Minibinder design against a DUF697 domain-containing protein from Bacillota

Target sequence: MIPKTMAELDQVRESCKFMVNKRATASAAAAVVPLPGVDLGADVTIMMELLPAINRRFGLSPEEIDQLDGEIKAKILVIISSLGSKLVGKFITKELVVAMLKKIGVRVAVKQVSKFIPFVGQAVSAGISFGAMKYLGNSHIDECYEVCKRVIEMQQSA

Starting binder: QSEEDKKKLKKLIKDFKKFLKKAVYYDWDFDEFMRKFAKFMKKLAANPNLAKMFQDYMKKRGIEKFIDDIFNDDDDDEEEEEEQ

The two are predicted to dock like this:
Amino acid sequence: MIPKTMAELDQVRESCKFMVNKRATASAAAAVVPLPGVDLGADVTIMMELLPAINRRFGLSPEEIDQLDGEIKAKILVIISSLGSKLVGKFITKELVVAMLKKIGVRVAVKQVSKFIPFVGQAVSAGISFGAMKYLGNSHIDECYEVCKRVIEMQQSA
Amino acid sequence: QSEEDKKKLKKLIKDFKKFLKKAVYYDWDFDEFMRKFAKFMKKLAANPNLAKMFQDYMKKRGIEKFIDDIFNDDDDDEEEEEEQ
Repeated sequence: MIPKTMAELDQVRESCKFMVNKRATASAAAAVVPLPGVDLGADVTIMMELLPAINRRFGLSPEEIDQLDGEIKAKILVIISSLGSKLVGKFITKELVVAMLKKIGVRVAVKQVSKFIPFVGQAVSAGISFGAMKYLGNSHIDECYEVCKRVIEMQQSA
Repeated sequence: QSEEDKKKLKKLIKDFKKFLKKAVYYDWDFDEFMRKFAKFMKKLAANPNLAKMFQDYMKKRGIEKFIDDIFNDDDDDEEEEEEQ
């Protein structure tokens, strides 16, 4: 259910940020273990659970939006479109998550320090994973937050 | 594996949990996370035997359960046996 007040909305945002931070640190911690698991596959699996869960916490899952009154539903869909969101209110596909994580991972990689010993290389890989997941998760939270904020504002001015 | 190595491992696990907990609660960005994580990884590189012991511990515990230990009200990890 979409938060009805800014106080509720802020609380949902903080809960989601904690969830993102926990999952991003889990991905980085996995990089310490010498498995073929510090790869895109593990991050994709985590984000396939996390991104829909964020939608649900904001009341913005596809199922929840589909059940809204037609006038409110139409306004929400316009807001989502105006933000250019590919995730809010949508069934999130593995292919989209893979594409987004690859793109974000390249941006994060430009900050790596590549001259160090092999363990430093592993630390850089873990840091890139952490950064990509934090960016994607937080960007999704920000989009959900903005949709809900505009819904609250519309209801207050109507 | 010596008693000294077990003490070092116990401290390393505790330090890593503390580091991860701080990263989550202080909402660290990439730069802050990377600086501190690189220091931790350098410590592991300096002691390959300790690094292997730590990696074996993490494999046996599992990443999900290790993370849950940090944020749950559970007591210290499986080190109760060393207290007497």

All structures and binding outcomes here are computed predictions, not measurements.

Round 1. The binder swaps are M to F at position 41 and I to L at position 63. Versus the starting design, this variant is predicted to bind more weakly. Originally, M41 in helix 2 touches target A123, and I63 in helix 4 lies against target A26, A29 and A30. The variant cannot be placed reliably on the target, so its contacts offer no explanation. Neither swap is kept.

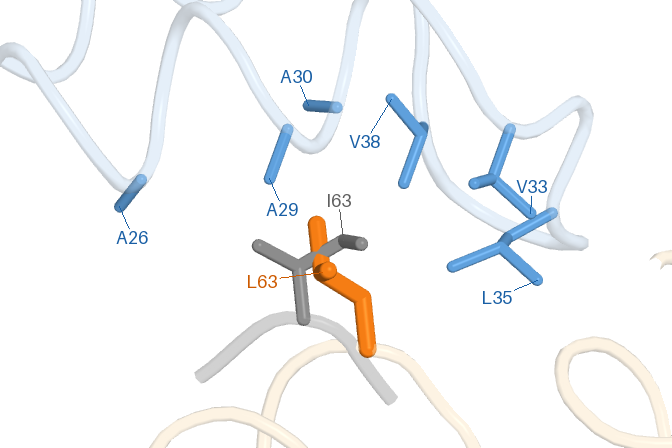
I to L at binder position 63 near target A26, A29 and A30, with the old side chain gray, the new one orange and target residues blue. Throughout, dashed lines are the polar contacts of just the one model drawn; the description keeps to bonds found in a majority of the models.

Round 2. With N to K at position 49 and F to L at position 66, the binder is predicted to hold the target more strongly than the starting design. These positions, in helices 3 and 4, make no lasting target contact before or after, and binder D27 loses its salt bridge to target K17. The contacts do not explain the gain. This variant becomes the current lead.

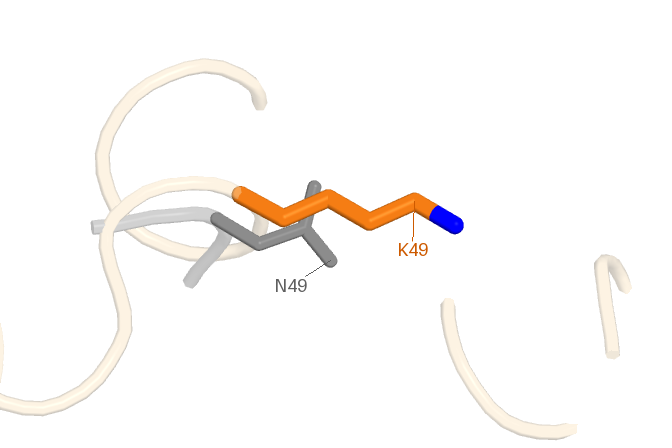
N to K at binder position 49, with no target residue close enough to draw.

Round 3. The swaps W to M at position 28 and D to N at position 69 modify the binder, and its predicted affinity rises. Loop residue 28 hydrogen-bonds to target K134 through backbone either way, so the tryptophan ring appears dispensable. Position 69 in helix 4 stays off the target. Binder A23 gains target T25 as L20 loses it, while D27 loses its hydrogen bond to target N21 and I63 leaves target A30. No clear cause emerges, and both swaps carry forward.

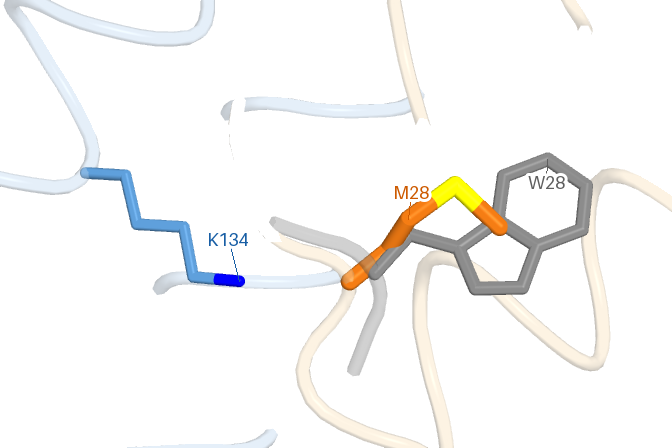
W to M at binder position 28, beside target K134.

Round 4. In a word, the prediction for A to Q at position 45 is better. In the current lead, this helix 2 alanine has no consistent target contact, whereas the longer glutamine reaches V120 in a target loop. Binder F33 and M34 also pick up target G127 and V124. Extra reach and a closer fit of helix 2 may account for the gain. Q45 is kept.

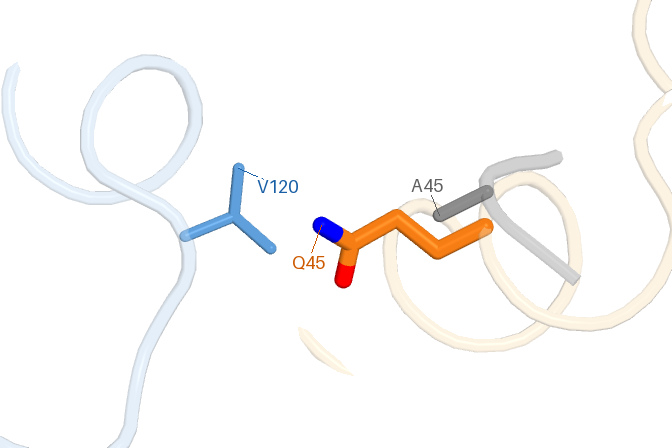
A to Q at binder position 45, beside target V120.

Round 5. The variant with R to E at position 35 and N to D at position 47 is expected to bind about as well as the current lead. Neither site, one in helix 2 and one in a loop, engages the target before or after. The added negative charge probably lies too far from the interface to matter. The current lead stands.

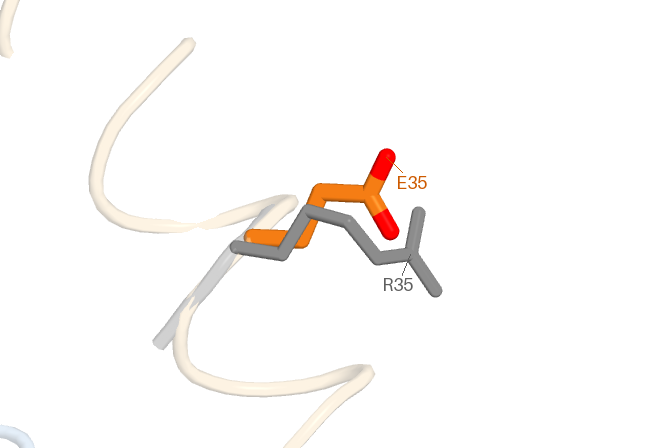
R to E at binder position 35, with no target residue close enough to draw.

Round 6. The swaps are F to Q at position 30 and I to M at position 67. Versus the current lead, the variant is predicted to bind tighter. F30 in helix 2 rests against target V108, Q112, F116, G127 and G131. Q30 gives up V108 and F116 but adds hydrogen bonds to Q112 and the backbone of G127, plausibly because glycine leaves that backbone accessible. In helix 4, M67 retains target K22 and A26 and adds T25. Elsewhere, binder L20 regains target T25, M34 gains Q112 and F71 gains K22, while F33 loses G127 and Q45 loses V120. Either swap could be responsible, and both carry forward.

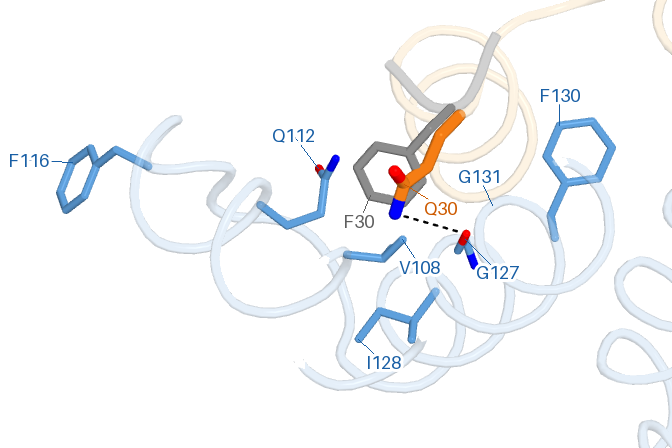
F to Q at binder position 30, among target V108, Q112, F116, G127 and G131.

Round 7. With V to K at position 24 and F to L at position 33, the binder is predicted to hold the target far less strongly. In the current lead, V24 in helix 1 nestles among target F18, N21, K22 and T25, and F33 in helix 2 meets target A28, A126 and F130. The variant has no trustworthy docked arrangement. Crowding a charge into one site or shrinking the side chain at the other could be the cause. Both swaps are dropped.

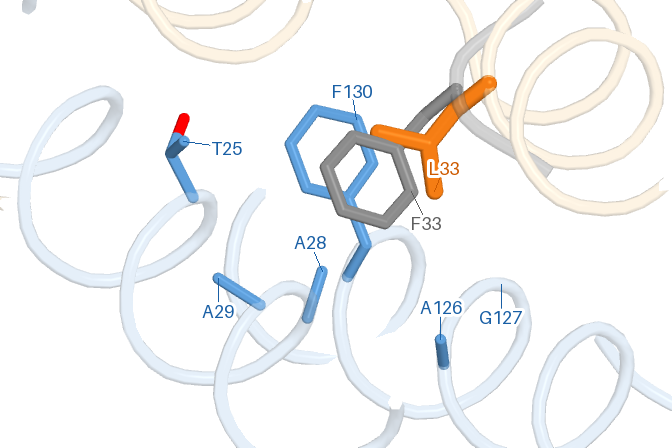
F to L at binder position 33, near target A28, A126 and F130.

Round 8. The swap V to H at position 24 modifies the binder, and its predicted affinity falls sharply. Histidine still touches target F18 and K22, keeps the backbone hydrogen bond to N21 and adds a bond to the backbone of K22. However, it loses valine's close fit against N21 and T25. The site seems to suit a compact nonpolar side chain, which also fits the result with lysine. V24 stays.

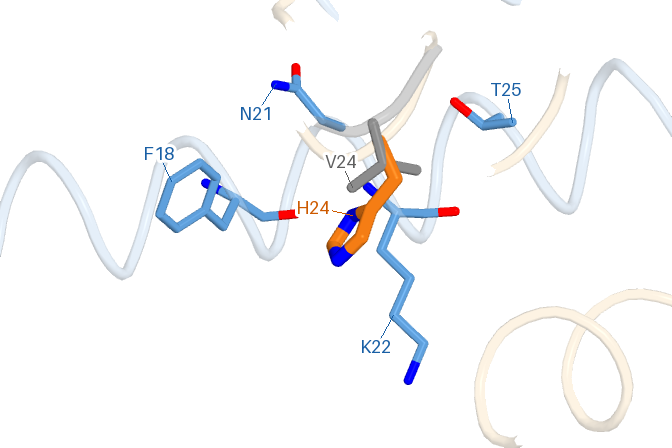
V to H at binder position 24, among target F18, N21, K22 and T25.

Round 9. In short, the prediction for M to L at position 34 with F to I at position 37 is much worse. Both sit in helix 2. M34 spans target Q112, I117, A123, V124 and G127, but L34 retains only V124. F37 covers target A29, A31, V32, A123 and A126, but I37 reaches only V32 and A123. Binder D27, F54 and Q55 also lose contacts, though M41 gains target Q122. The branched replacements are still hydrophobic, so lost reach and shape are the likely problem. Neither is kept.

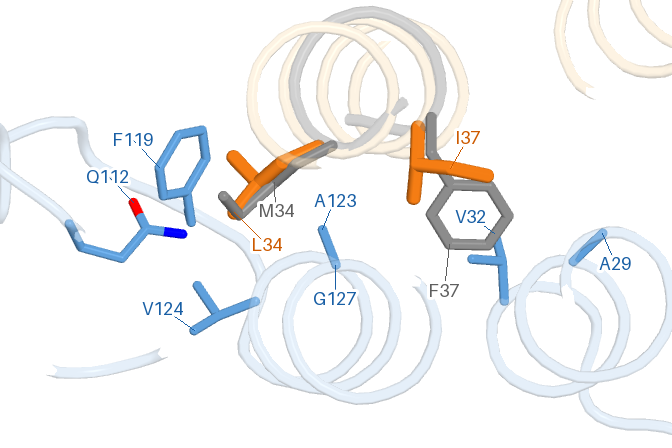
M to L at binder position 34 and F to I at position 37, near target A29, V32, Q112, A123, V124 and G127.

Round 10. The variant with Y to L at position 25 is expected to bind about as well as the current lead. The helix 1 tyrosine leans on target F18, which leucine only grazes. Binder I63 gains target A29, and F71 loses target K22. The ring's contact with F18 apparently contributes little, and the current lead is unchanged.

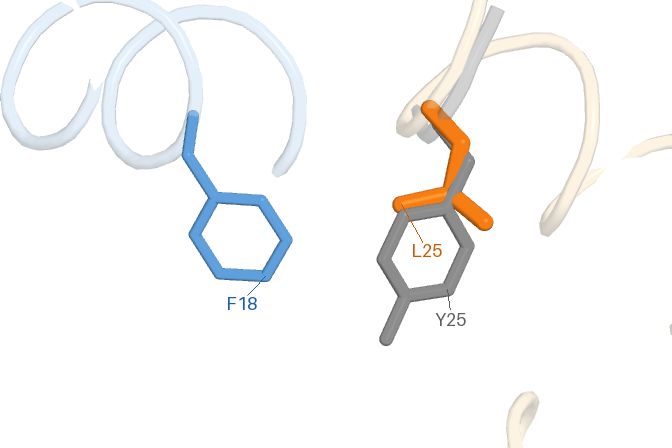
Y to L at binder position 25, beside target F18.

Round 11. The swaps are A to E at position 23 and Y to M at position 25. Versus the current lead, the variant is predicted to bind far more weakly. In helix 1, A23 touches only target T25, while E23 also reaches F130 and forms a salt bridge with K134. Meanwhile, binder M28 loses its backbone bond to target K134, Q30 its packing against G127 and D31 its hydrogen bond to Q112, although F16 and L20 gain A29. M25 skims target F18 much as the tolerated leucine does, so glutamate disturbing its neighbours is the likelier cause, though it is not tested alone. Both swaps are dropped.

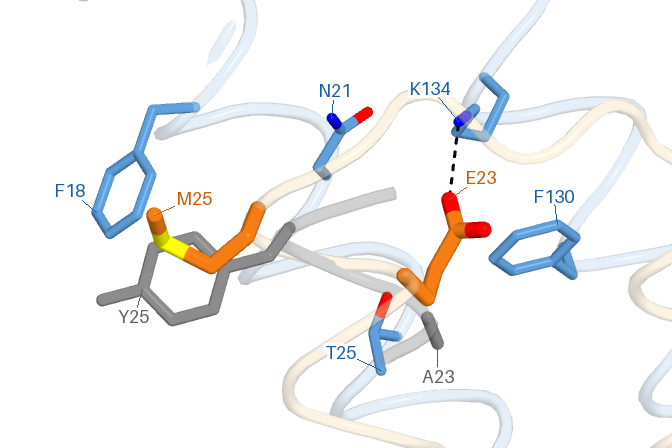
A to E at binder position 23 and Y to M at position 25, near target F18, T25, F130 and K134.

Round 12. With F to M at position 37 and A to L at position 38, the binder is predicted to hold the target less strongly. M37 keeps target V32, A123 and A126 but misses A29 and A31. A38 only brushes target A123, whereas L38 presses against it and V120. Binder L20, M41 and I63 gain contacts, but M67 and D68 both lose target K22. The additions may not make up for the missing ring, though the two swaps cannot be separated. Neither is kept.

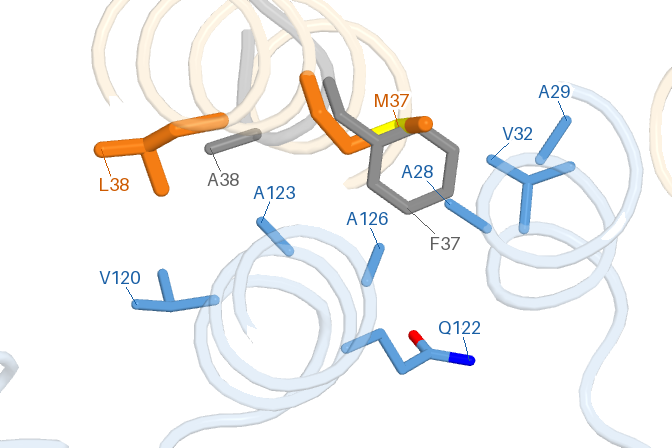
F to M at binder position 37 and A to L at position 38, near target A29, V32, V120, A123 and A126.

Round 13. The swap K to I at position 42 modifies the binder, and its predicted affinity holds roughly steady. The helix 2 lysine makes only glancing contact with target F119, while isoleucine settles against I117 and V120 in the same loop. The nonpolar match looks reasonable, and the contacts do not show why it brings no gain. K42 stays.

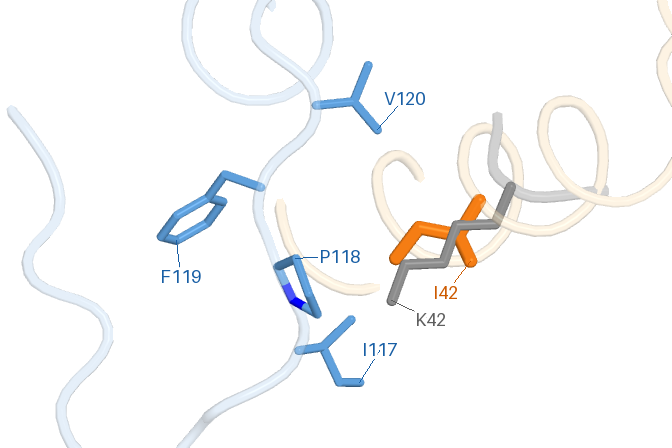
K to I at binder position 42, beside target I117, F119 and V120.

Round 14. In short, the prediction for F to D at position 37 is much worse. Of phenylalanine's target partners, aspartate keeps only A123. Binder F40 and F54 also lose target V32 and K59 loses V33, despite new contacts with A29 and V33 from other residues. A short, charged side chain probably leaves this alanine- and valine-lined surface poorly filled. Isoleucine and methionine also cover less of it than the ring does. F37 stays.

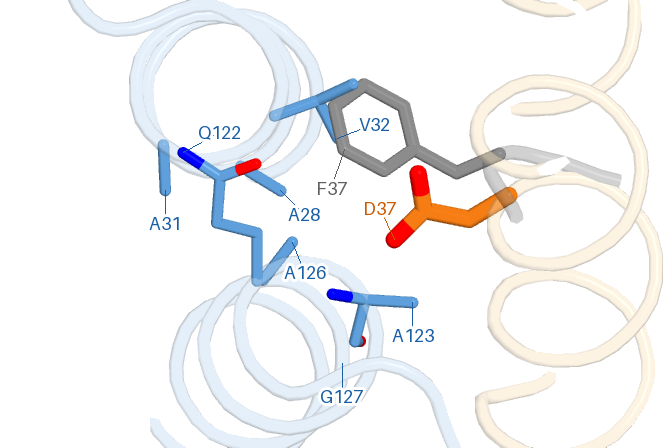
F to D at binder position 37, near target A31, V32, A123 and A126.

Round 15. The variant with L to V at position 20 and F to Q at position 33 is expected to bind far worse than the current lead. L20 in helix 1 normally meets target T25, and F33 links target A28 with A126 and F130. No dependable complex emerges for the variant. As in round 7, this suggests that the ring at 33 matters, but the accompanying swap could be responsible each time. Both are dropped.

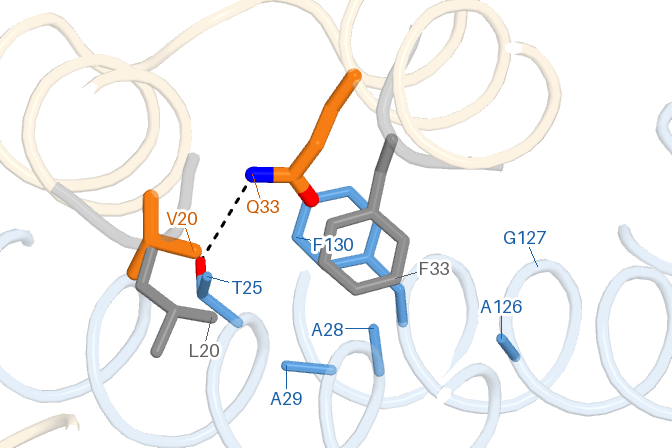
L to V at binder position 20 and F to Q at position 33, near target T25, A28, A126 and F130.

The best design is the round 6 variant, which has a confidently modelled interface and is predicted to bind far better than the start. It carries W to M at position 28, F to Q at 30, A to Q at 45, N to K at 49, F to L at 66, I to M at 67 and D to N at 69.

Final binder: QSEEDKKKLKKLIKDFKKFLKKAVYYDMDQDEFMRKFAKFMKKLQANPKLAKMFQDYMKKRGIEKLMDNIFNDDDDDEEEEEEQ

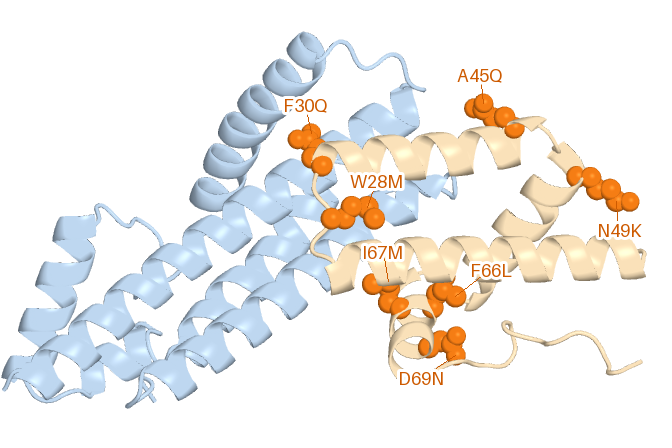
The whole final complex, with the target pale blue, the binder pale orange and side chains that differ from the start as orange spheres.

The predictions favor a binder that covers the small nonpolar residues of the target helices around A28 to V32 and A123 to G127. On the binder, that means an aromatic ring at 37 and a compact valine at 24, the positions best supported by single swaps. Paired swaps also point, less firmly, to phenylalanine at 33, a long, flexible methionine at 34 and a small residue at 23.

Around this core, the favored design has binder Q30 hydrogen-bonding to target Q112 and G127, and M67 lying along target K22, T25 and A26. Binder D27, D31 and D68 pair with target K134, K115 and K22, respectively, though none is swapped. Glutamine is preferred to alanine at 45, even though its target contact does not persist, and positions 25, 35, 42 and 47 tolerate some change. The predictions argue against a short, charged residue at 37, a larger polar one at 24, and new hydrogen bonds or salt bridges that come at the cost of the existing fit.